Substitutions in a minibinder against a DUF5753 domain-containing protein

Target, from Streptosporangiaceae: MLLVLIDEGVLHRRIGGPQVMREQLGHLLETAQRPAVFLQVVDPECVAGLAGAFMIAELPNGQPDVVSSDSPAQAHTTTDHDVVTSIWQRYEAIRLWAYPERVSVLKIEEVRREWT

Starting binder, 63 residues: PSLLEQIREDVEKLAEKNGWSPEVAERLTRALAKAQEGGMIAVFKDDPEIFADEIEEQLEEQQ

This is the structural model for those sequences.
């Protein structure tokens, strides 16, 4: 199962030009249609979401969680318990600002159509 | 070093410490790098695309 949160402001950030943005958002929508993928857009007023991207992998059979963050502190990928706990707390705080999945897909579709 | 290479180095160290197979380590590396390149927040919960071989192997051992 893959849970994705994306800041609404990221959808509007111009990277490579309008055609590239339309293609990237199209690929995102295709990924969101996969059975085990759940994608939500986060309200840009969420301050916790502005701290940068991060990833969490829950491994099977009681293995430690792996986290990776876009941190200036150079500890990019780790299983350190204090770091893992902190990253999970950030995730839960950001998720409270996420739009429902259905709304999120509609927002991405709207933004994609606006890229010209 | 590139972002992918940094993640791979970290994952390889963790794989040695935690006994992960090379295949799991590589799939995890690619998943983490892809999410970070996209500027996304991602949680991979027992993702079958990353951990399919480990899940299958562990089920066989339980039988």
């Amino acid at each position: 199962m893959l849970l994705v949160l994306i800041d609404e402001g990221v959808l509007h950030r111009r990277i490579g030009g309008p055609q590239v943005m339309r293609e990237q958002l199209g690929h995102l929508l295709e990924t969101a249609q996969r059975p085990a993928v759940f994608l939500q857009v986060v309200d840009p007023e969420c301050v916790a979401g502005l701290a940068g991207a991060f990833m969490i992998a829950e491994l099977p059979n009681g293995q430690p969680d792996v986290v990776s963050s876009d941190s200036p502190a150079q500890a990019h990928t780790t299983t350190d318990h204090d770091v893992v706990t902190s990253i999970w707390q950030r995730y839960e705080a950001i998720r409270l600002w996420a739009y429902p999945e259905r709304v999120s897909v509609l927002k991405i579709e709207e933004v994609r159509r606006e890229w010209t | 070093p590139s972002l992918l290479e940094q993640i791979r180095e970290d994952v390889e160290k963790l794989a040695e410490k935690n006994g992960w197979s090379p295949e799991v380590a590589e799939r995890l590396t690619r998943a983490l790098a892809k999410a970070q390149e996209g500027g996304m927040i991602a949680v991979f919960k027992d993702d079958p695309e990353i951990f399919a071989d480990e899940i299958e192997e562990q089920l066989e051992e339980q039988q």

At the site, binder residues 41–46 formed backbone hydrogen bonds with two target strands, one spanning Met1 to Leu5 and the other Phe54 to Glu58. The binder's first two helices lay against target Met55, Val66, Ser68 and Thr77 to Thr79, and its third approached target Arg34 and Leu59.

All structures and outcomes here were computed, and none was tested experimentally. Each variant was compared with the template, the best design up to that point. Substituted residues are always the binder's, and target residues are marked as such.

The first variant combined Ala35→Pro, Gln36→Glu, Ala42→Glu and Gln58→Leu. Ala35 had touched target Met55, Gln36 had grazed target Ser68 to Asp70, Ala42 had paired with target Phe54 and Ile56, and Gln58 had met target Asn61. The set appeared detrimental to predicted binding. No reliable complex emerged. Proline may have disrupted the helix, or glutamate placed a charge in nonpolar surroundings.

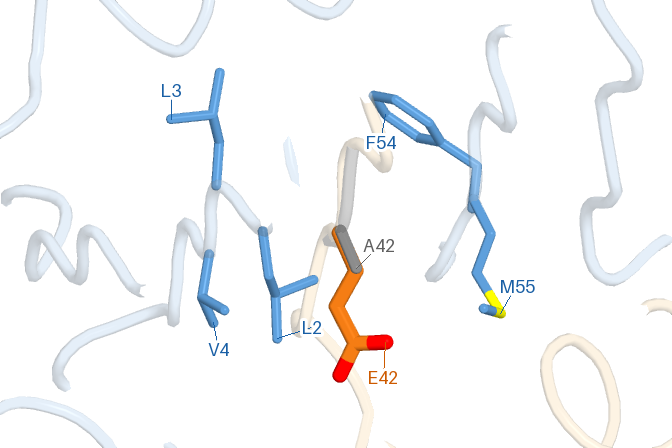
Ala42→Glu near target Leu2, Phe54 and Met55, with the old side chain gray, the new one orange and target residues blue. Here and below, any dashes link polar atoms that lie close in one sampled model; a bond that most other predictions lack is treated as absent in the text.

Gln36→Leu came with Val43→Ser, whose valine had nestled among target Leu3, Ile56, Trp88 and Tyr91. Under these substitutions, the modelled interface became weaker. The binder's placement was uncertain, plausibly because small, polar serine could not fill that hydrophobic pocket.

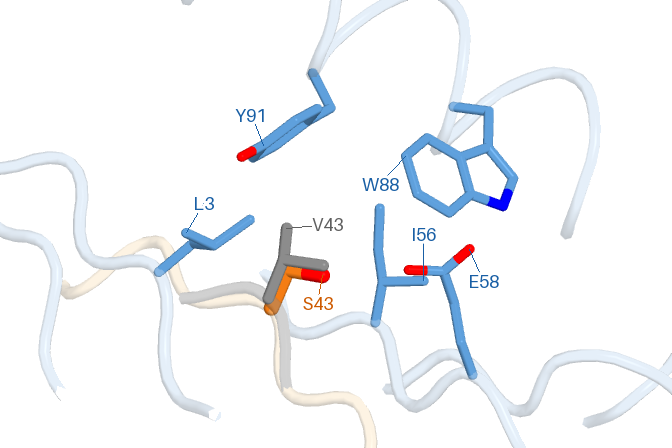
Val43→Ser with target Leu3, Ile56, Trp88 and Tyr91.

Next were Trp20→Lys and Ile55→Ala. Trp20 had rested on target Leu59 and Val66 and hydrogen-bonded to target Gln63, while Ile55 had brushed target Pro60. The pair lowered predicted affinity. No dependable arrangement was found, and both substitutions removed nonpolar bulk that may have supported the fold or the interface.

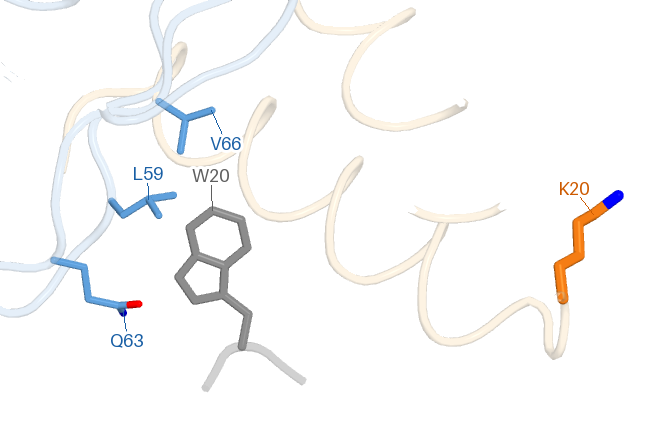
Trp20→Lys, laid onto the earlier design's pose, with target Leu59, Gln63 and Val66.

Ile41→Leu, Ala42→Ile and Val43→Ala altered the binder's strand, where Ile41 had touched target Leu5, Phe54, Tyr91 and Ile94, next to the Val43 pocket. This variant was predicted to bind less strongly than the template. It did not dock convincingly, suggesting that shape mattered here as well as hydrophobicity.

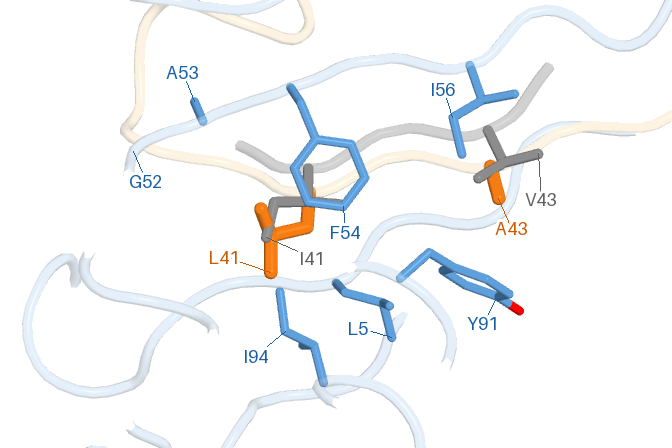
Ile41→Leu and Val43→Ala with target Leu5, Phe54, Ile56 and Tyr91.

Val11→Ile, Phe44→Leu, Glu49→Gln and Phe51→Asp followed. Val11 had skimmed target Thr77, Phe44 had touched target Leu2, Met55 and Ala57, Glu49 had formed a salt bridge with target Arg34, and Phe51 had met target Leu59. The resulting binder underperformed the template in prediction. Its position was unresolved, perhaps through the loss of aromatic packing or the salt bridge.

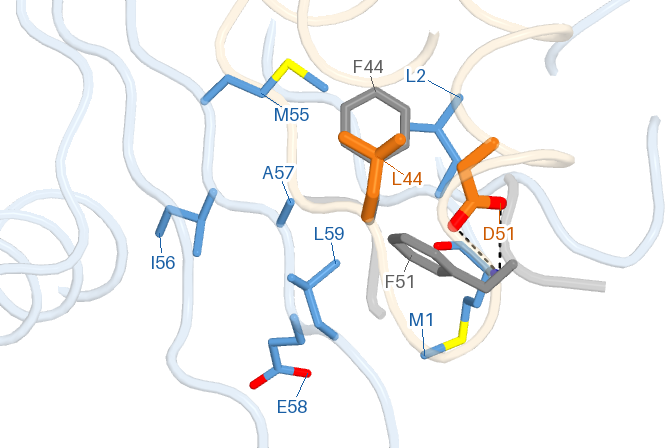
Phe44→Leu and Phe51→Asp with target Leu2, Met55, Ala57 and Leu59.

Asp10→Lys, Asp46→Tyr and Gln58→Leu were tried together. Asp10 had hydrogen-bonded to the backbone of target Thr77, and Asp46 had paired with target Glu58 through its own backbone. Following these substitutions, predicted binding was reduced. No trustworthy complex was available to explain this, although lysine could not have accepted a hydrogen bond as aspartate can.

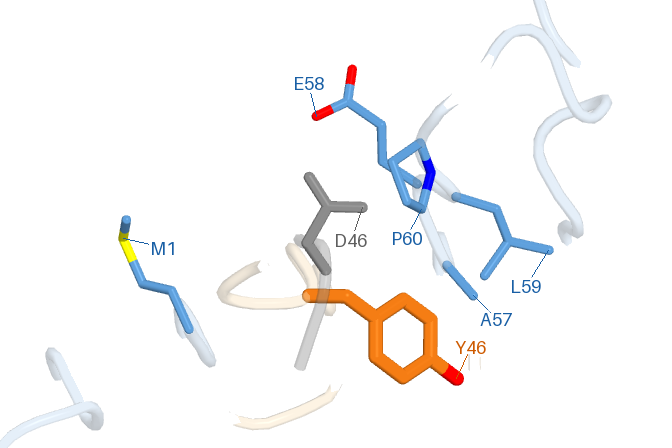
Asp46→Tyr with target Met1, Glu58 and Pro60.

Leu32→Phe, Asp46→Gly and Phe51→Tyr replaced residues touching target Met55 and Ser68, Glu58, and Leu59, respectively. The combination appeared highly beneficial to predicted binding and became the template. Phe32 spread across target Met55 to Ala57, Val66 to Ser68 and Thr77. Gly46 kept the backbone bond, and Tyr51 made only light contact. The ring probably filled space that leucine had left open, though no substitution was tested alone.

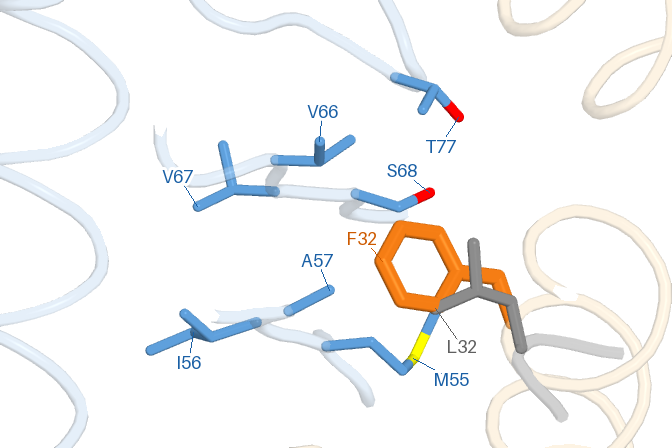
Leu32→Phe with target Met55, Ala57, Val66, Ser68 and Thr77.

The next variant carried Gln36→Met, Ile41→Arg and Gln58→Leu. In the template, Gln36 touched target Met55 and Asp70, Ile41 held its hydrophobic patch, and Gln58 met target Thr31. The interface was computed to become weaker. Yet Met36 reached target Ala53 and Phe54, Arg41 formed a salt bridge with target Asp7, and Leu58 added target Leu2 and Val4. Phe32 and binder Met40 lost some packing, but the contacts did not clearly explain the decline.

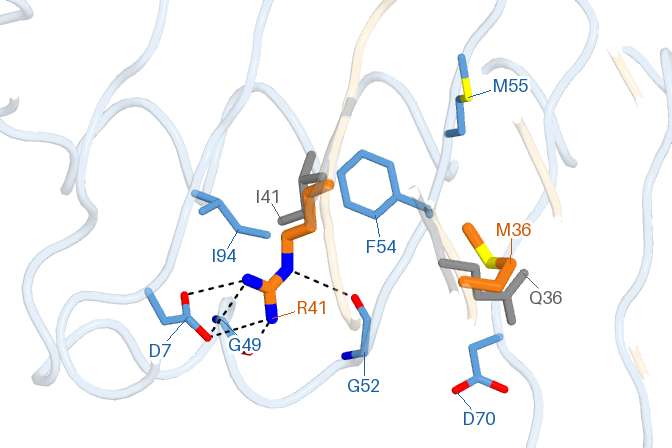
Ile41→Arg and Gln36→Met with target Asp7, Phe54, Met55 and Asp70.

Asn18→His, Lys45→Met and Glu61→Arg came next. Asn18 had lightly touched target Pro64 and Thr79, Lys45 had lain against target Met1 and Glu58, and Glu61 had grazed target Gln24 and His27. They left predicted affinity about unchanged, and the template stayed. His18 hydrogen-bonded to target Thr79 and Arg61 formed a salt bridge with target Glu30, while Met45 lost target Glu58. Such polar gains may have been worth little in competition with water.

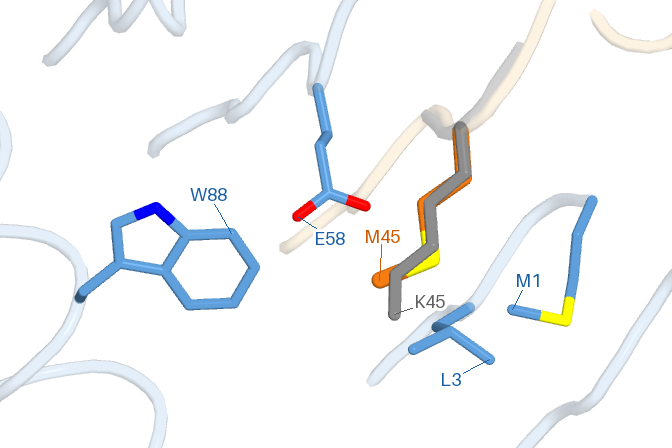
Lys45→Met with target Met1, Leu3 and Glu58.

Trp20→Met changed the residue spanning target Leu59, Gln63 and Val66, and Gln62→Ser one whose backbone bonded to target Gln24. The variant bound less strongly than the template in the model. Both hydrogen bonds disappeared, and Met20 only skimmed the surface. As with lysine, a flexible chain seemed a poor replacement for the broad indole ring.

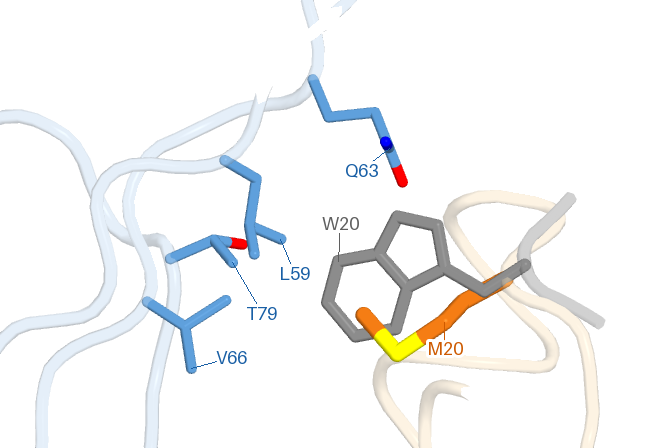
Trp20→Met with target Leu59, Gln63 and Val66.

Leu28→Tyr, Phe32→Leu and Phe44→Trp were then combined. Binder Leu28 had brushed target Ala57 and Leu59, Phe32 had covered the patch around target Val66, and Phe44 had touched target Leu2 and Met55. This binder was predicted to underperform the template badly. No credible complex formed, possibly because the larger rings crowded the interface while Leu32 left a gap.

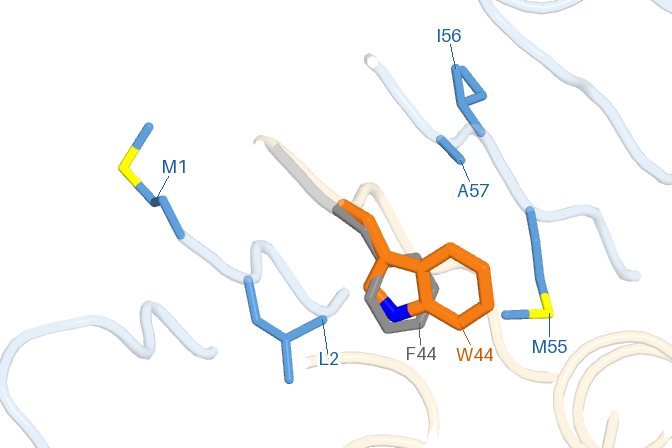
Phe44→Trp with target Leu2, Met55 and Ala57.

Phe32→Leu recurred with Gln36→Leu, beside target Met55 and Asp70, and Tyr51→Phe, lightly touching target Ala57 to Leu59. Following these substitutions, predicted binding was greatly reduced. Leu36 gained neighbors and Phe51 met target Met55, but Leu32 retained only that methionine, again pointing to the ring at 32.

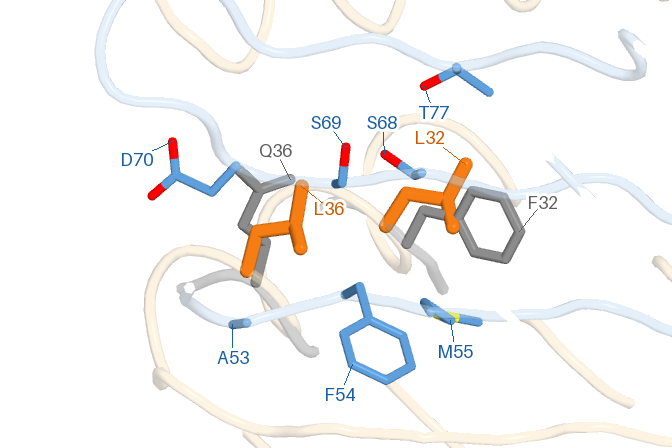
Phe32→Leu and Gln36→Leu with target Phe54, Met55, Ser68 and Thr77.

Another variant joined Ala31→Leu, Gln36→Met, Gln58→Leu and Gln62→Leu. Ala31 had no persistent target contact, and the glutamines had met target Met55 and Asp70, Thr31, and Gln24, respectively. The set appeared strongly beneficial to predicted binding and became the template. Leu31 grazed target Met55, and Met36 extended to target Ala53 and Phe54. Leu58 met target Arg34 and Val37, and Leu62 met target Val4, Leu28 and Thr31. Burying more nonpolar surface was the likely advantage. Met36 and Leu58 had earlier failed alongside Arg41, so context seemed to matter.

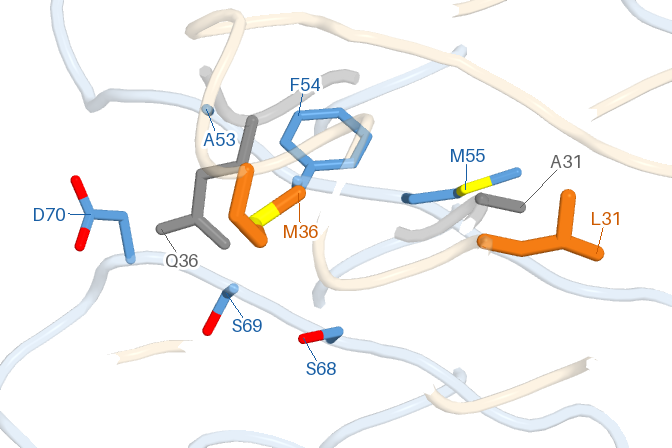
Gln36→Met and Ala31→Leu with target Ala53, Phe54, Met55 and Ser69.

Leu28→Phe, Ile55→Lys, Glu61→Ile and Leu62→Met followed. Binder Leu28 had touched target Leu59, Ile55 had touched target Leu2, Glu61 had bonded to target Thr31 and Arg34, and Leu62 had sat by target Val4. Under these substitutions, the modelled interface became much weaker. Phe28 and Lys55 made no lasting target contact, Ile61 shifted to target His27 and Leu28, and Met62 only brushed target Gln24. The third helix had apparently lost its seating.

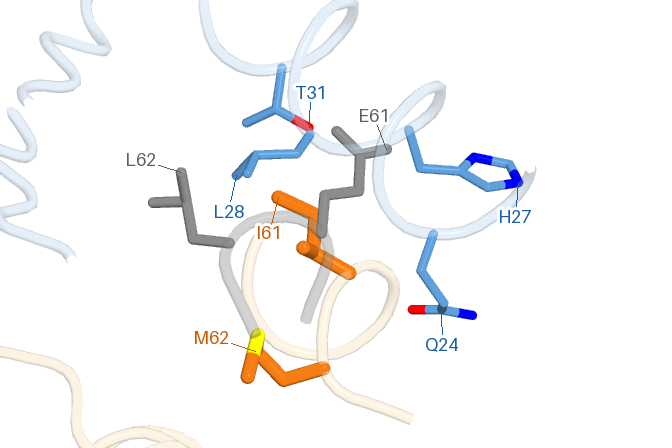
Leu62→Met and Glu61→Ile, with the old binder laid onto the new pose, near target Gln24, His27, Leu28 and Thr31.

Ile41→Arg was paired with Leu58→Ile. Ile41 had touched target Leu5, Phe54 and Tyr91, and Leu58 target Arg34 and Val37. The pair raised predicted affinity and was carried forward. Arg41 kept the strand pairing, formed a salt bridge with target Asp7 and hydrogen-bonded to the backbone of target Gly49 and Ala51. Ile58 added target Leu2. Arginine's reach plausibly suited these polar partners, but its earlier appearance showed that the salt bridge alone did not ensure a gain.

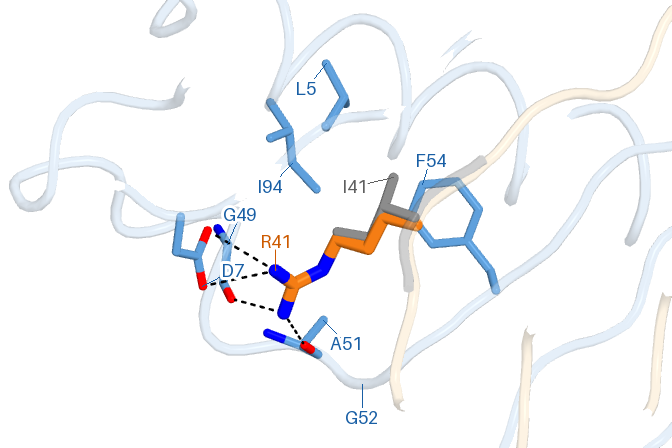
Ile41→Arg with target Asp7, Gly49, Ala51 and Phe54.

Arg41→His and Ala42→Ile changed that arginine and the neighbor paired with target Phe54 and Ile56. The variant was predicted to bind far less strongly than the template. His41 lacked the salt bridge and loop hydrogen bonds. Ile42 reached target Leu2, but binder Met40 lost its backbone bond to target Phe54. Histidine was probably too short, and isoleucine possibly too bulky.

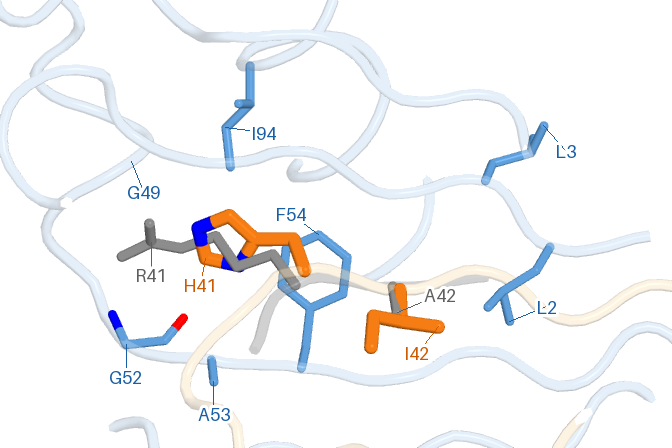
Arg41→His and Ala42→Ile with target Leu2, Gly49 and Phe54.

Leu31→Val, Phe32→Leu, Lys45→Glu and Gly46→Ser were made together. Leu31 had grazed target Met55, Phe32 had covered its broad patch, Lys45 had formed a salt bridge with target Glu58, and Gly46 had bonded to that residue's backbone. This binder underperformed the template in prediction. Val31 changed little and Ser46 added a hydrogen bond to target Met1. The likelier causes were Leu32, again reaching only target Met55, and Glu45, now facing a like charge.

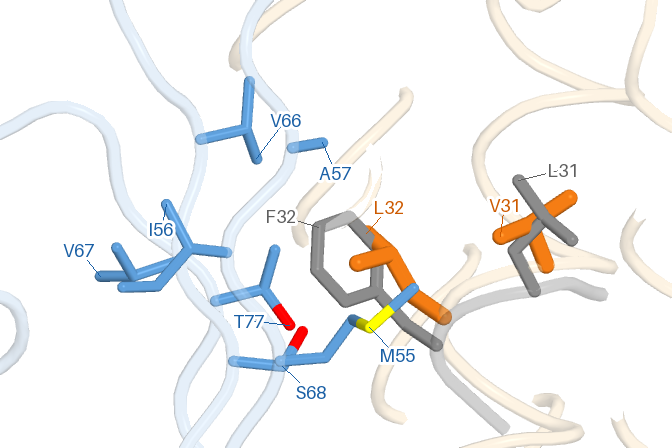
Phe32→Leu and Leu31→Val with target Met55, Val66, Ser68 and Thr77.

Leu3→Ile, Leu59→Phe and Leu62→Val replaced leucines that had, respectively, brushed target Ala75, touched target Leu2, and touched target Val4 and Thr31. Following these substitutions, predicted binding was sharply reduced. Ile3 had no steady partner, Phe59 added target Met55, and Val62 reached only target Leu28. Binder Ile58 lost target Leu2, suggesting that the redistributed bulk had unsettled the third helix.

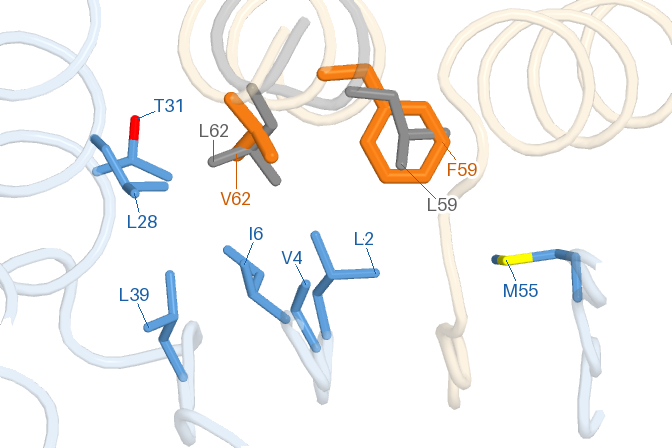
Leu62→Val and Leu59→Phe with target Leu2, Val4, Thr31 and Met55.

The best design was the template from Ile41→Arg and Leu58→Ile, which also retained Leu31, Phe32, Met36, Gly46, Tyr51 and Leu62. It was predicted to bind far better than the starting binder, with a confidently modelled interface.

Final binder: PSLLEQIREDVEKLAEKNGWSPEVAERLTRLFAKAMEGGMRAVFKGDPEIYADEIEEILEELQ

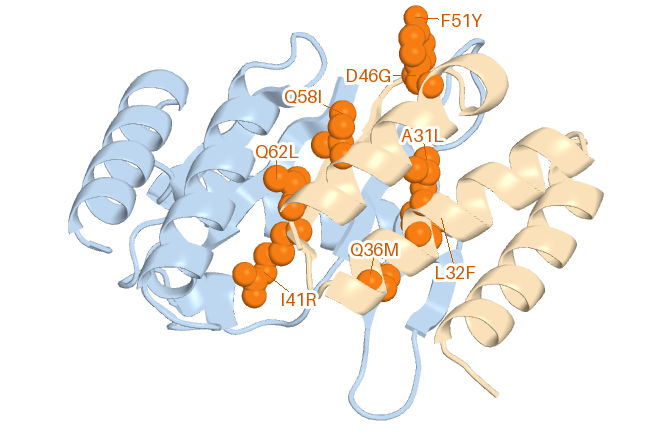
The final complex, with the target pale blue, the binder pale orange and side chains that differ from the start as orange spheres.

For this target, the predictions favored a binder strand paired with both target strands, carrying small Ala42, Val43 for the pocket by target Trp88, and Phe44. In the final context, they favored Arg41 toward target Asp7 and Lys45 beside target Glu58. Around the strand, they favored aromatic Trp20 and Phe32 near target Val66, Met36 by target Phe54, and aliphatic residues at 55, 58, 59 and 62 against target Leu2, Val4 and Val37, with Glu61 facing target Arg34. They disfavored smaller side chains at 20, 32, 43 and 62, larger ones at 28 and 42, and negative charge at 45. Because substitutions always came in groups, each preference remained an inference.